Researcher: The target is inositol monophosphatase from Alphaproteobacteria.

Target sequence: MIVDPEKAAALIAEIAEEEIMPRFGALAEHEIDTKSGPEDFVTAADHAAEARLEKALGGLYPGAAFIGEESAAADLSLVSRLDHERGAFWIVDPLDGTRNFVHGRREFATIVALIENGEIRQGWIYAIPDRACAIGSKGDGAAWRGAPLGPVAAPDGKMSGYRGMNSMAPAWKDRIMDALKKNFESERARCSAYAYINLARGEKDFAVYSRVNPWDHAAGVLLLREIGGRAAYLDDESPYAPRLTVGRPLLVSGSREIWARAAAFLENGV

Starting minibinder sequence: MTDKEQLEYHLEELGLIIGSYVAEVKFIKREYKKGTYPSYAEDAIKDLKEATEDFVIAYEDWLKNFNKFLKFLAQ

Computed backbone of the complex, before any changes:
Amino acid sequence: MIVDPEKAAALIAEIAEEEIMPRFGALAEHEIDTKSGPEDFVTAADHAAEARLEKALGGLYPGAAFIGEESAAADLSLVSRLDHERGAFWIVDPLDGTRNFVHGRREFATIVALIENGEIRQGWIYAIPDRACAIGSKGDGAAWRGAPLGPVAAPDGKMSGYRGMNSMAPAWKDRIMDALKKNFESERARCSAYAYINLARGEKDFAVYSRVNPWDHAAGVLLLREIGGRAAYLDDESPYAPRLTVGRPLLVSGSREIWARAAAFLENGV
Amino acid sequence: MTDKEQLEYHLEELGLIIGSYVAEVKFIKREYKKGTYPSYAEDAIKDLKEATEDFVIAYEDWLKNFNKFLKFLAQ
């Protein structure tokens, strides 16, 4: 590990409790007295949390660059640095699950990854309404609420998965939809953070994603890898790396056995 | 990345979202024609609704960046 994982988790929790939860609570009272729409609460929560996370995480690892979801959206060159530059990067999504936040669903999270020389070294997923964190460090495994995660057992019966395929190349989407319908139970992934927690806990078997930006996926991929899982693209079985990609079908699971069983159907469309 | 490369990335992503949305509609239509409409018909309707919302968000994001990159479209 590079930074104290519990010290980082405490800073993430403090910021989320001070900047995100009060705005979620205020939005829940929206119908009583409000002059703003739900989007204003999301934007305010996201901006305030990102600013504080940049300062706090910068203190934990001086010299590490900071890439937030919003700053990356404004300038993709920040993300492309991960491919070409050595050094350390904080990759942060202050508020994952904005659709849930807007609709009053209690599934949203702060996601933080520390990447060094293109390698995912540490990851945090702070499940904000649950006041609980999933923490992983390369070589040190992963934990949820302070309890060790994994290994995840392959089920005897029909596997269940998440699908996040709204930007997947059409030929792959058709193949995967057919395979999912024939062989698996699946549902939409509504919050990548909670999806990764559920995969790491064995409550879902796999997920298929096409939009796999590092601020949403790097931490979760680390968690799954540390418990014996796999994250790799179905089109060439190359491992996930924190970089810009478009349209490729990423398969993730907390178990390499589950990954292989799911991939056998999904790659071939059976 | 150059401004042109960033615009090309955003346009490619938008194109993939459109293509993926069309694929979902075709899937639903195909299953309806078979008379074996999926056991999760409610989920299919929700999937289409959410895909529509994702498209609107992506299109609006592209529009927000359009002025930034507009001057580089002349190639």

Modeller: All structures and outcomes here come from prediction, and none from experiment.

Researcher: In the binder's first helix, L16 rests against the target's A169 and V246. What does L16Y do?

Modeller: It ranks lower than the starting design. The binder settles into a different pose, with the tyrosine against target R99 and N166 and its backbone hydrogen-bonded to N166. The ring may be too bulky for the leucine's site.

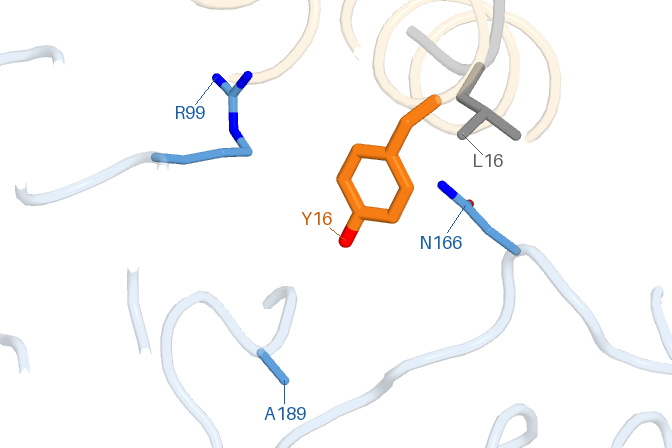
L16Y near target R99, N166 and A189, with the old binder laid onto the new pose; in close-ups the old side chain is gray, the new one orange and target residues blue. Here and below, any dashes link polar atoms that lie close in one sampled model; the discussion ignores those that don't recur across predictions.

Researcher: Farther along that helix, R30 forms a salt bridge with target D178. How does R30Q fare?

Modeller: The substitution is computed to be unfavorable. Glutamine finds no lasting partner, and binder L16 and S20 lose some of their contacts too. The positive charge probably helps hold this end of the helix against the target.

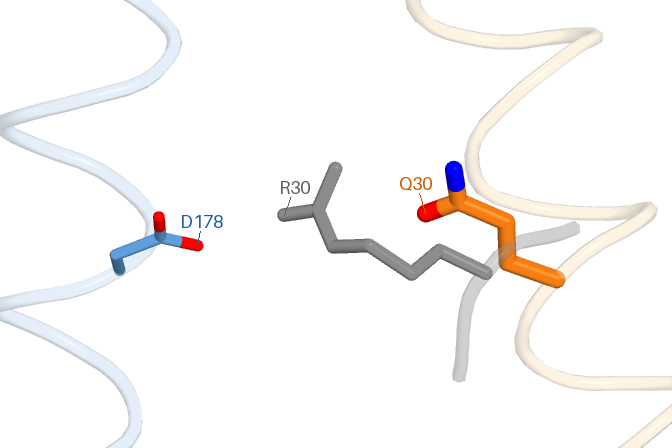
R30Q with target D178.

Researcher: Binder S20 lies against target N166 and S167, and hydrogen-bonds to K173 and the backbone of M165 and N166. What about S20Q?

Modeller: That candidate ranks far lower. The pose changes, with glutamine touching N166 and hydrogen-bonding to target R188. Serine's short reach likely lets the helix sit close to the target backbone, which a longer side chain cannot do even though it is polar.

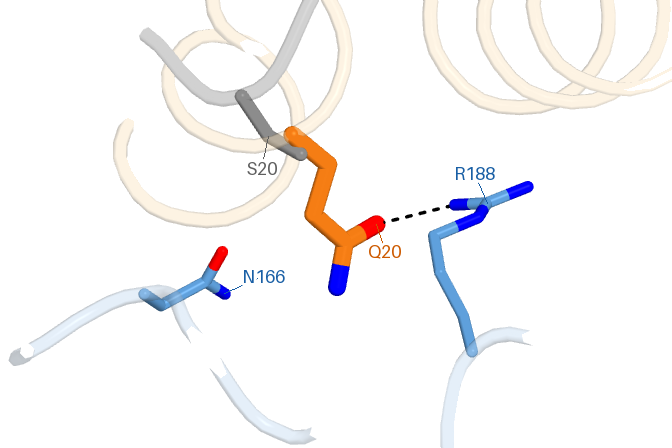
S20Q with target N166 and R188, the old binder laid onto the new pose.

Researcher: In the binder's second helix, E50 contacts target R99 and R188 and forms salt bridges with both. What happens with E50K?

Modeller: It is computed to be strongly unfavorable, and the binder gets no reliable placement. A positive lysine facing these arginines would plausibly turn attraction into repulsion.

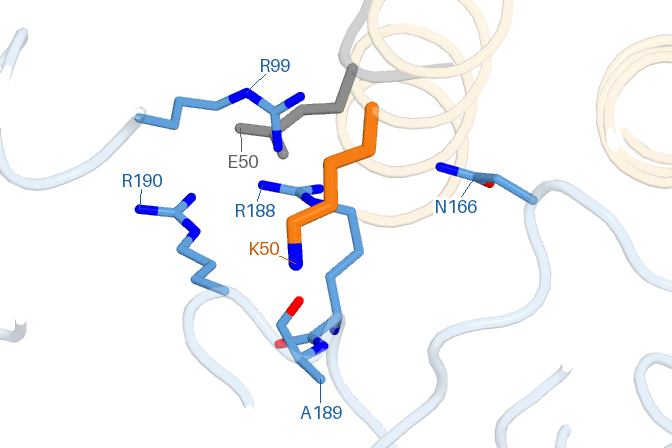
E50K laid onto the earlier design's pose, with target R99, N166, R188, A189 and R190.

Researcher: D43, in the same helix, only grazes target R163 and R188. How does D43G compare?

Modeller: It ranks lower. Glycine makes no consistent contact, and the binder sits differently. Such marginal contacts do not explain the result, though glycine may loosen the helix, or the negative charge may matter at a distance.

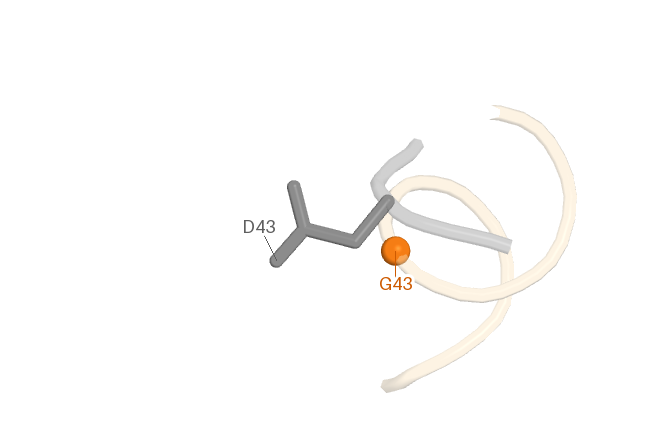
D43G, with the old binder laid onto the new pose and no target residue near enough to draw.

Researcher: Back at binder S20, with its hydrogen bonds to target M165, N166 and K173, what does S20W give?

Modeller: A far lower ranking, and no dependable pose. Tryptophan lacks serine's hydroxyl and is probably much too large for this close approach.

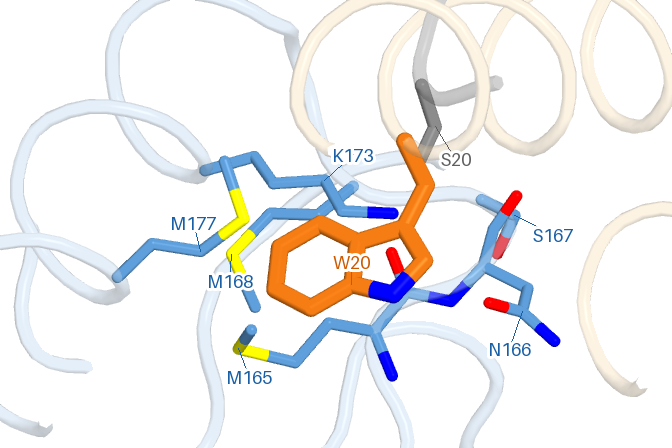
S20W laid onto the earlier design's pose, with target M165, N166, S167, M168, K173 and M177.

Researcher: K46, in the binder's second helix, just brushes target R188. And K46Y?

Modeller: It ranks about level with the starting design, which remains the running best. Tyrosine does lie against R188, as aromatic rings often do with arginine, but the added contact brings no clear predicted benefit.

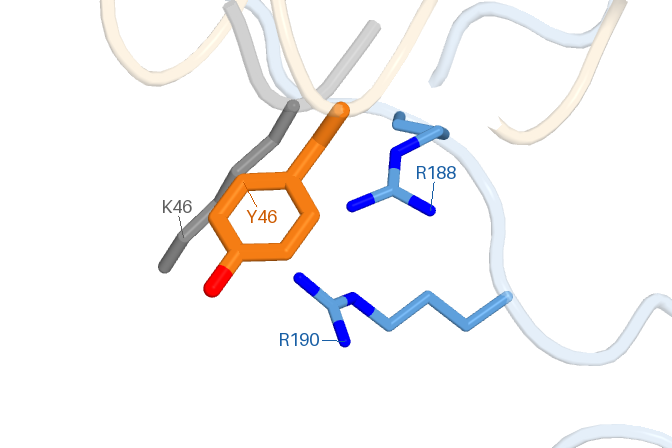
K46Y with target R188 and R190.

Researcher: E13, in the binder's first helix, forms a salt bridge with target R211. Where does E13V land?

Modeller: It ranks higher and becomes the running best. Valine gives up the salt bridge and nestles against target V246. Binder Y9 and E12 lose touch with V246, and S20 loses its backbone hydrogen bond to target K173. Nonpolar contact beside L16 seems to be worth more here than the charge pair, perhaps because charged groups are costly to take out of water.

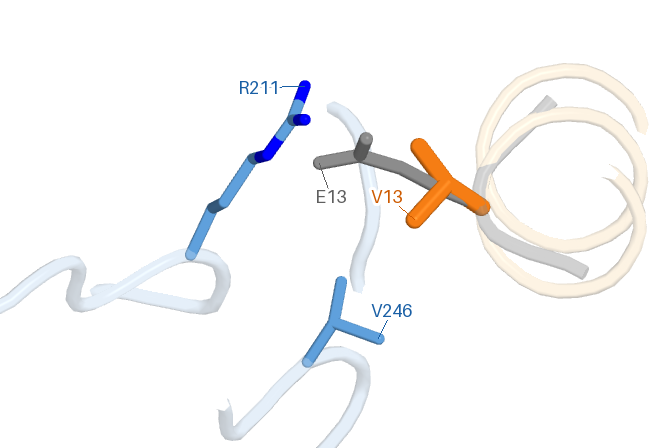
E13V with target R211 and V246.

Researcher: With V13 in place, binder S20 touches target N166 and S167 and hydrogen-bonds to K173 and the M165 backbone. What does S20W do in this setting?

Modeller: It ranks far below the running best, again without a trustworthy pose. The valine apparently does nothing to make room for a large ring here.

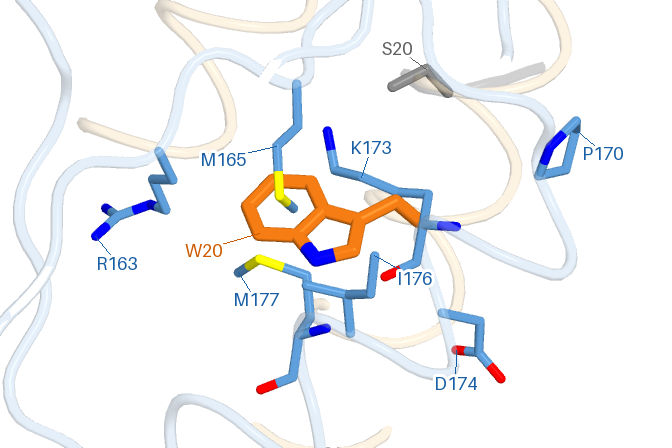
S20W laid onto the earlier design's pose, with target R163, M165, P170, K173, D174, I176 and M177.

Researcher: Binder L16 now sits among target S167, A169, V246 and G247. How does L16K fare?

Modeller: The substitution is computed to be highly unfavorable, and the binder's position is left uncertain. These small, uncharged neighbors offer no acidic partner, so burying a lysine among them is likely to be costly.

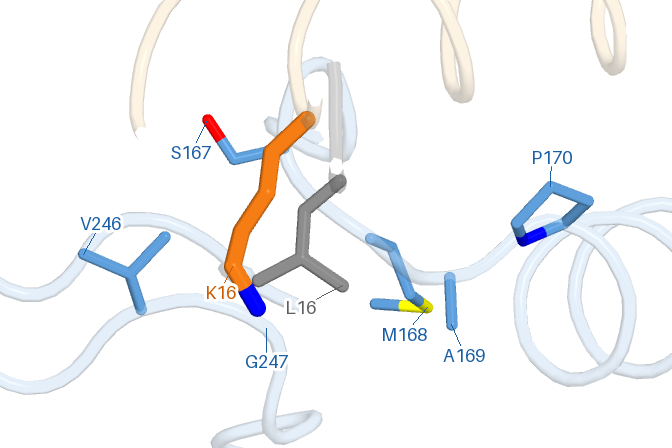
L16K with target S167, M168, A169, P170, V246 and G247.

Researcher: Binder E50 now has a salt bridge to target R188, lies against it and R99, and hydrogen-bonds to R99 through its backbone. What about E50D?

Modeller: The ranking is essentially unchanged, so the substitution is not carried forward. Aspartate keeps the contact and salt bridge with R188 but lets go of R99, which binder E53 now leans on. Taken with E50K, this suggests that charge matters more than length at this position.

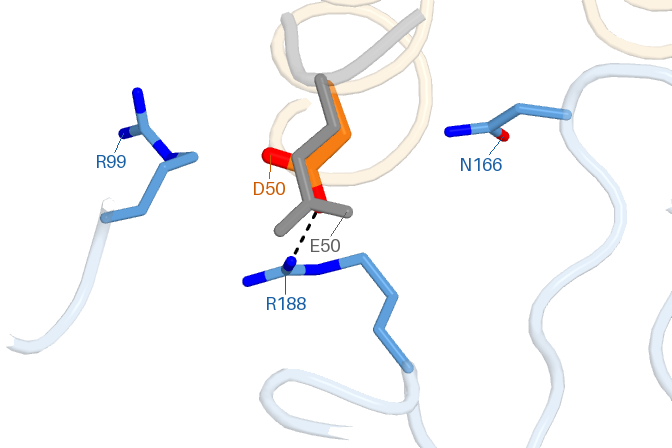
E50D with target R99, N166 and R188.

Researcher: A helical turn along, binder D54 forms a salt bridge with target R99 and a hydrogen bond with N166. What does D54S change?

Modeller: The candidate ranks lower. Serine hardly reaches N166, the salt bridge is gone, and binder E50 loses its backbone hydrogen bond to R99. A short, neutral side chain seems a poor match for this arginine-rich surface.

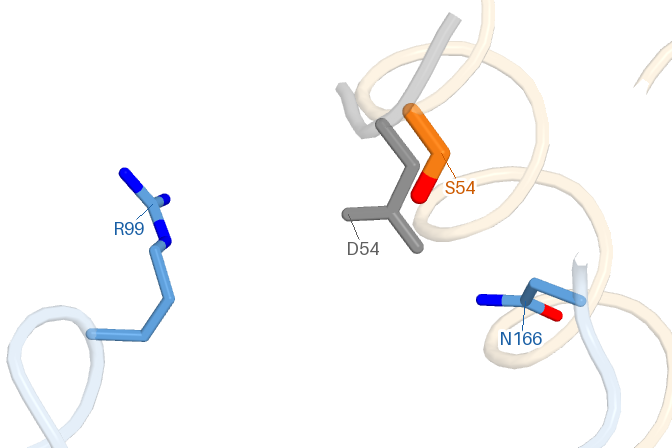
D54S with target R99 and N166.

Researcher: Returning to binder L16, against target S167, A169, V246 and G247, how does L16R compare?

Modeller: It falls far lower in the ranking, with no convincing pose. As with lysine, a long, charged side chain probably cannot settle into this largely nonpolar site.

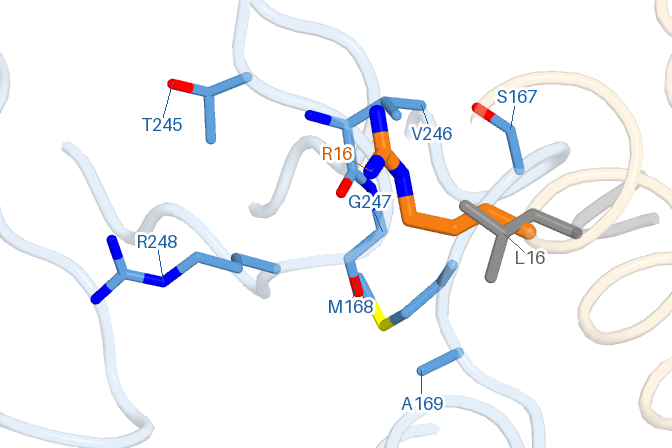
L16R laid onto the earlier design's pose, with target S167, M168, A169, T245, V246, G247 and R248.

Researcher: And L16Q, replacing the same leucine in the same surroundings?

Modeller: It is computed to be unfavorable, though less so than lysine or arginine. Glutamine keeps target S167 and V246 but loses A169 and G247, while binder Y9 regains V246. With tyrosine also ranking lower, the site appears to prefer a nonpolar side chain of leucine's size.

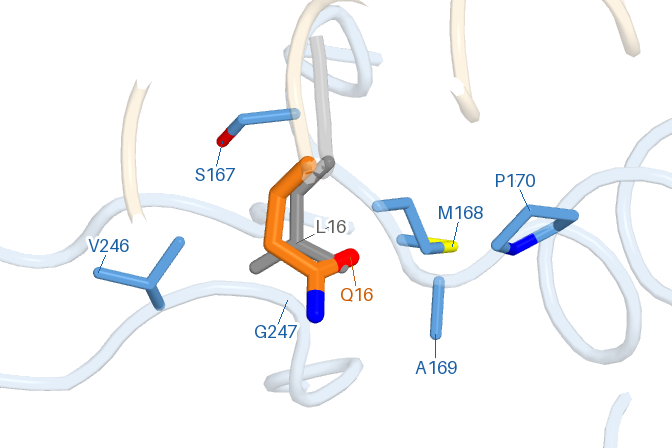
L16Q with target S167, M168, A169, P170, V246 and G247.

Researcher: D47, in the binder's second helix, lies against target R188 and forms salt bridges with it and R163. What is the result of D47E?

Modeller: It ranks far higher and becomes the running best, with V13 retained. Glutamate keeps only the R188 salt bridge, but other contacts shift. Binder E24 gains a salt bridge to R188, and binder D54 comes to rest against N166 and R188. Meanwhile binder I17 leaves target S167, and at target K181 the salt bridge from binder E31 and the contact from Y40 are lost. The longer side chain may let acids from both helices gather around R188, so the gain probably lies in that rearrangement.

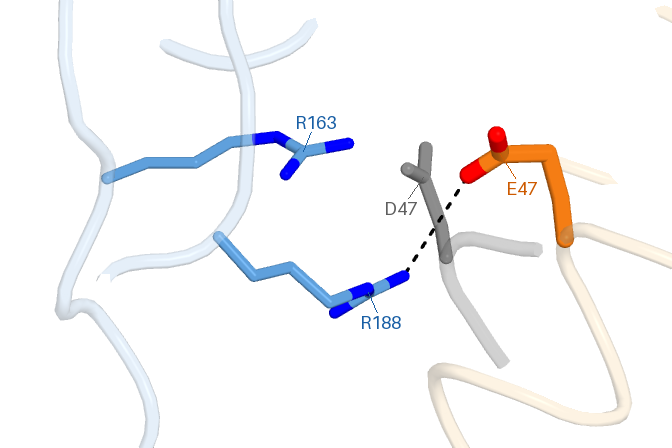
D47E with target R163 and R188, the old binder laid onto the new pose.

Researcher: F27, in the binder's first helix, covers target M177, D178 and K181. How does F27I do?

Modeller: It ranks below the running best. Isoleucine touches target D174 and M177 but not D178 or K181. Binder E47 and D61 gain salt bridges to target K181 and R99, respectively, while binder D54 loses one to R190. The broad ring likely covers this stretch of target helix better than a smaller, branched side chain.

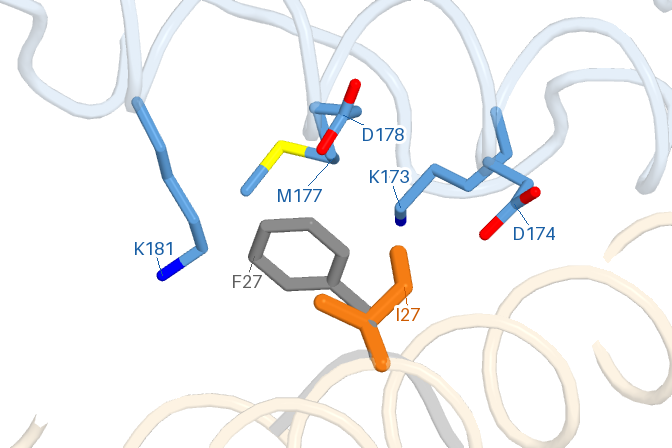
F27I with target K173, D174, M177, D178 and K181.

Researcher: Which design is the best overall?

Modeller: The one carrying E13V and D47E. It ranks far higher than the start, and its interface is predicted with confidence.

Final sequence: MTDKEQLEYHLEVLGLIIGSYVAEVKFIKREYKKGTYPSYAEDAIKELKEATEDFVIAYEDWLKNFNKFLKFLAQ

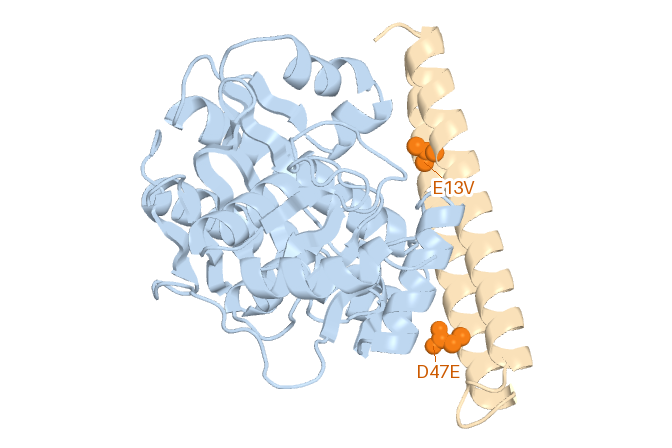
The final complex, with the target pale blue, the binder pale orange and side chains that differ from the start as orange spheres.

Researcher: What does this target want from a binder?

Modeller: Along the binder's first helix, the predictions favor valine at 13 and leucine at 16 for the nonpolar patch around target V246 and A169. They favor a small serine at 20, hydrogen-bonding to the target's M165 backbone and K173, and phenylalanine at 27 over M177. Arginine at 30 supplies a positive charge for the target's acids, pairing with D174 in the final design.

In the second helix, they favor acids facing target R188 and its neighboring arginines: glutamate at 47, glutamate or aspartate at 50, and aspartate at 54. Binder E24 joins this cluster from the first helix. Binder M1, Q6, Y9 and H10 also meet target L76, but no candidate tests their contribution.

The predictions argue against charged, polar or bulky aromatic replacements at 16, larger side chains at 20, a positive charge at 50 and glycine at 43. They also disfavor trading the ring at 27 for isoleucine, or removing the charge at 30 or 54.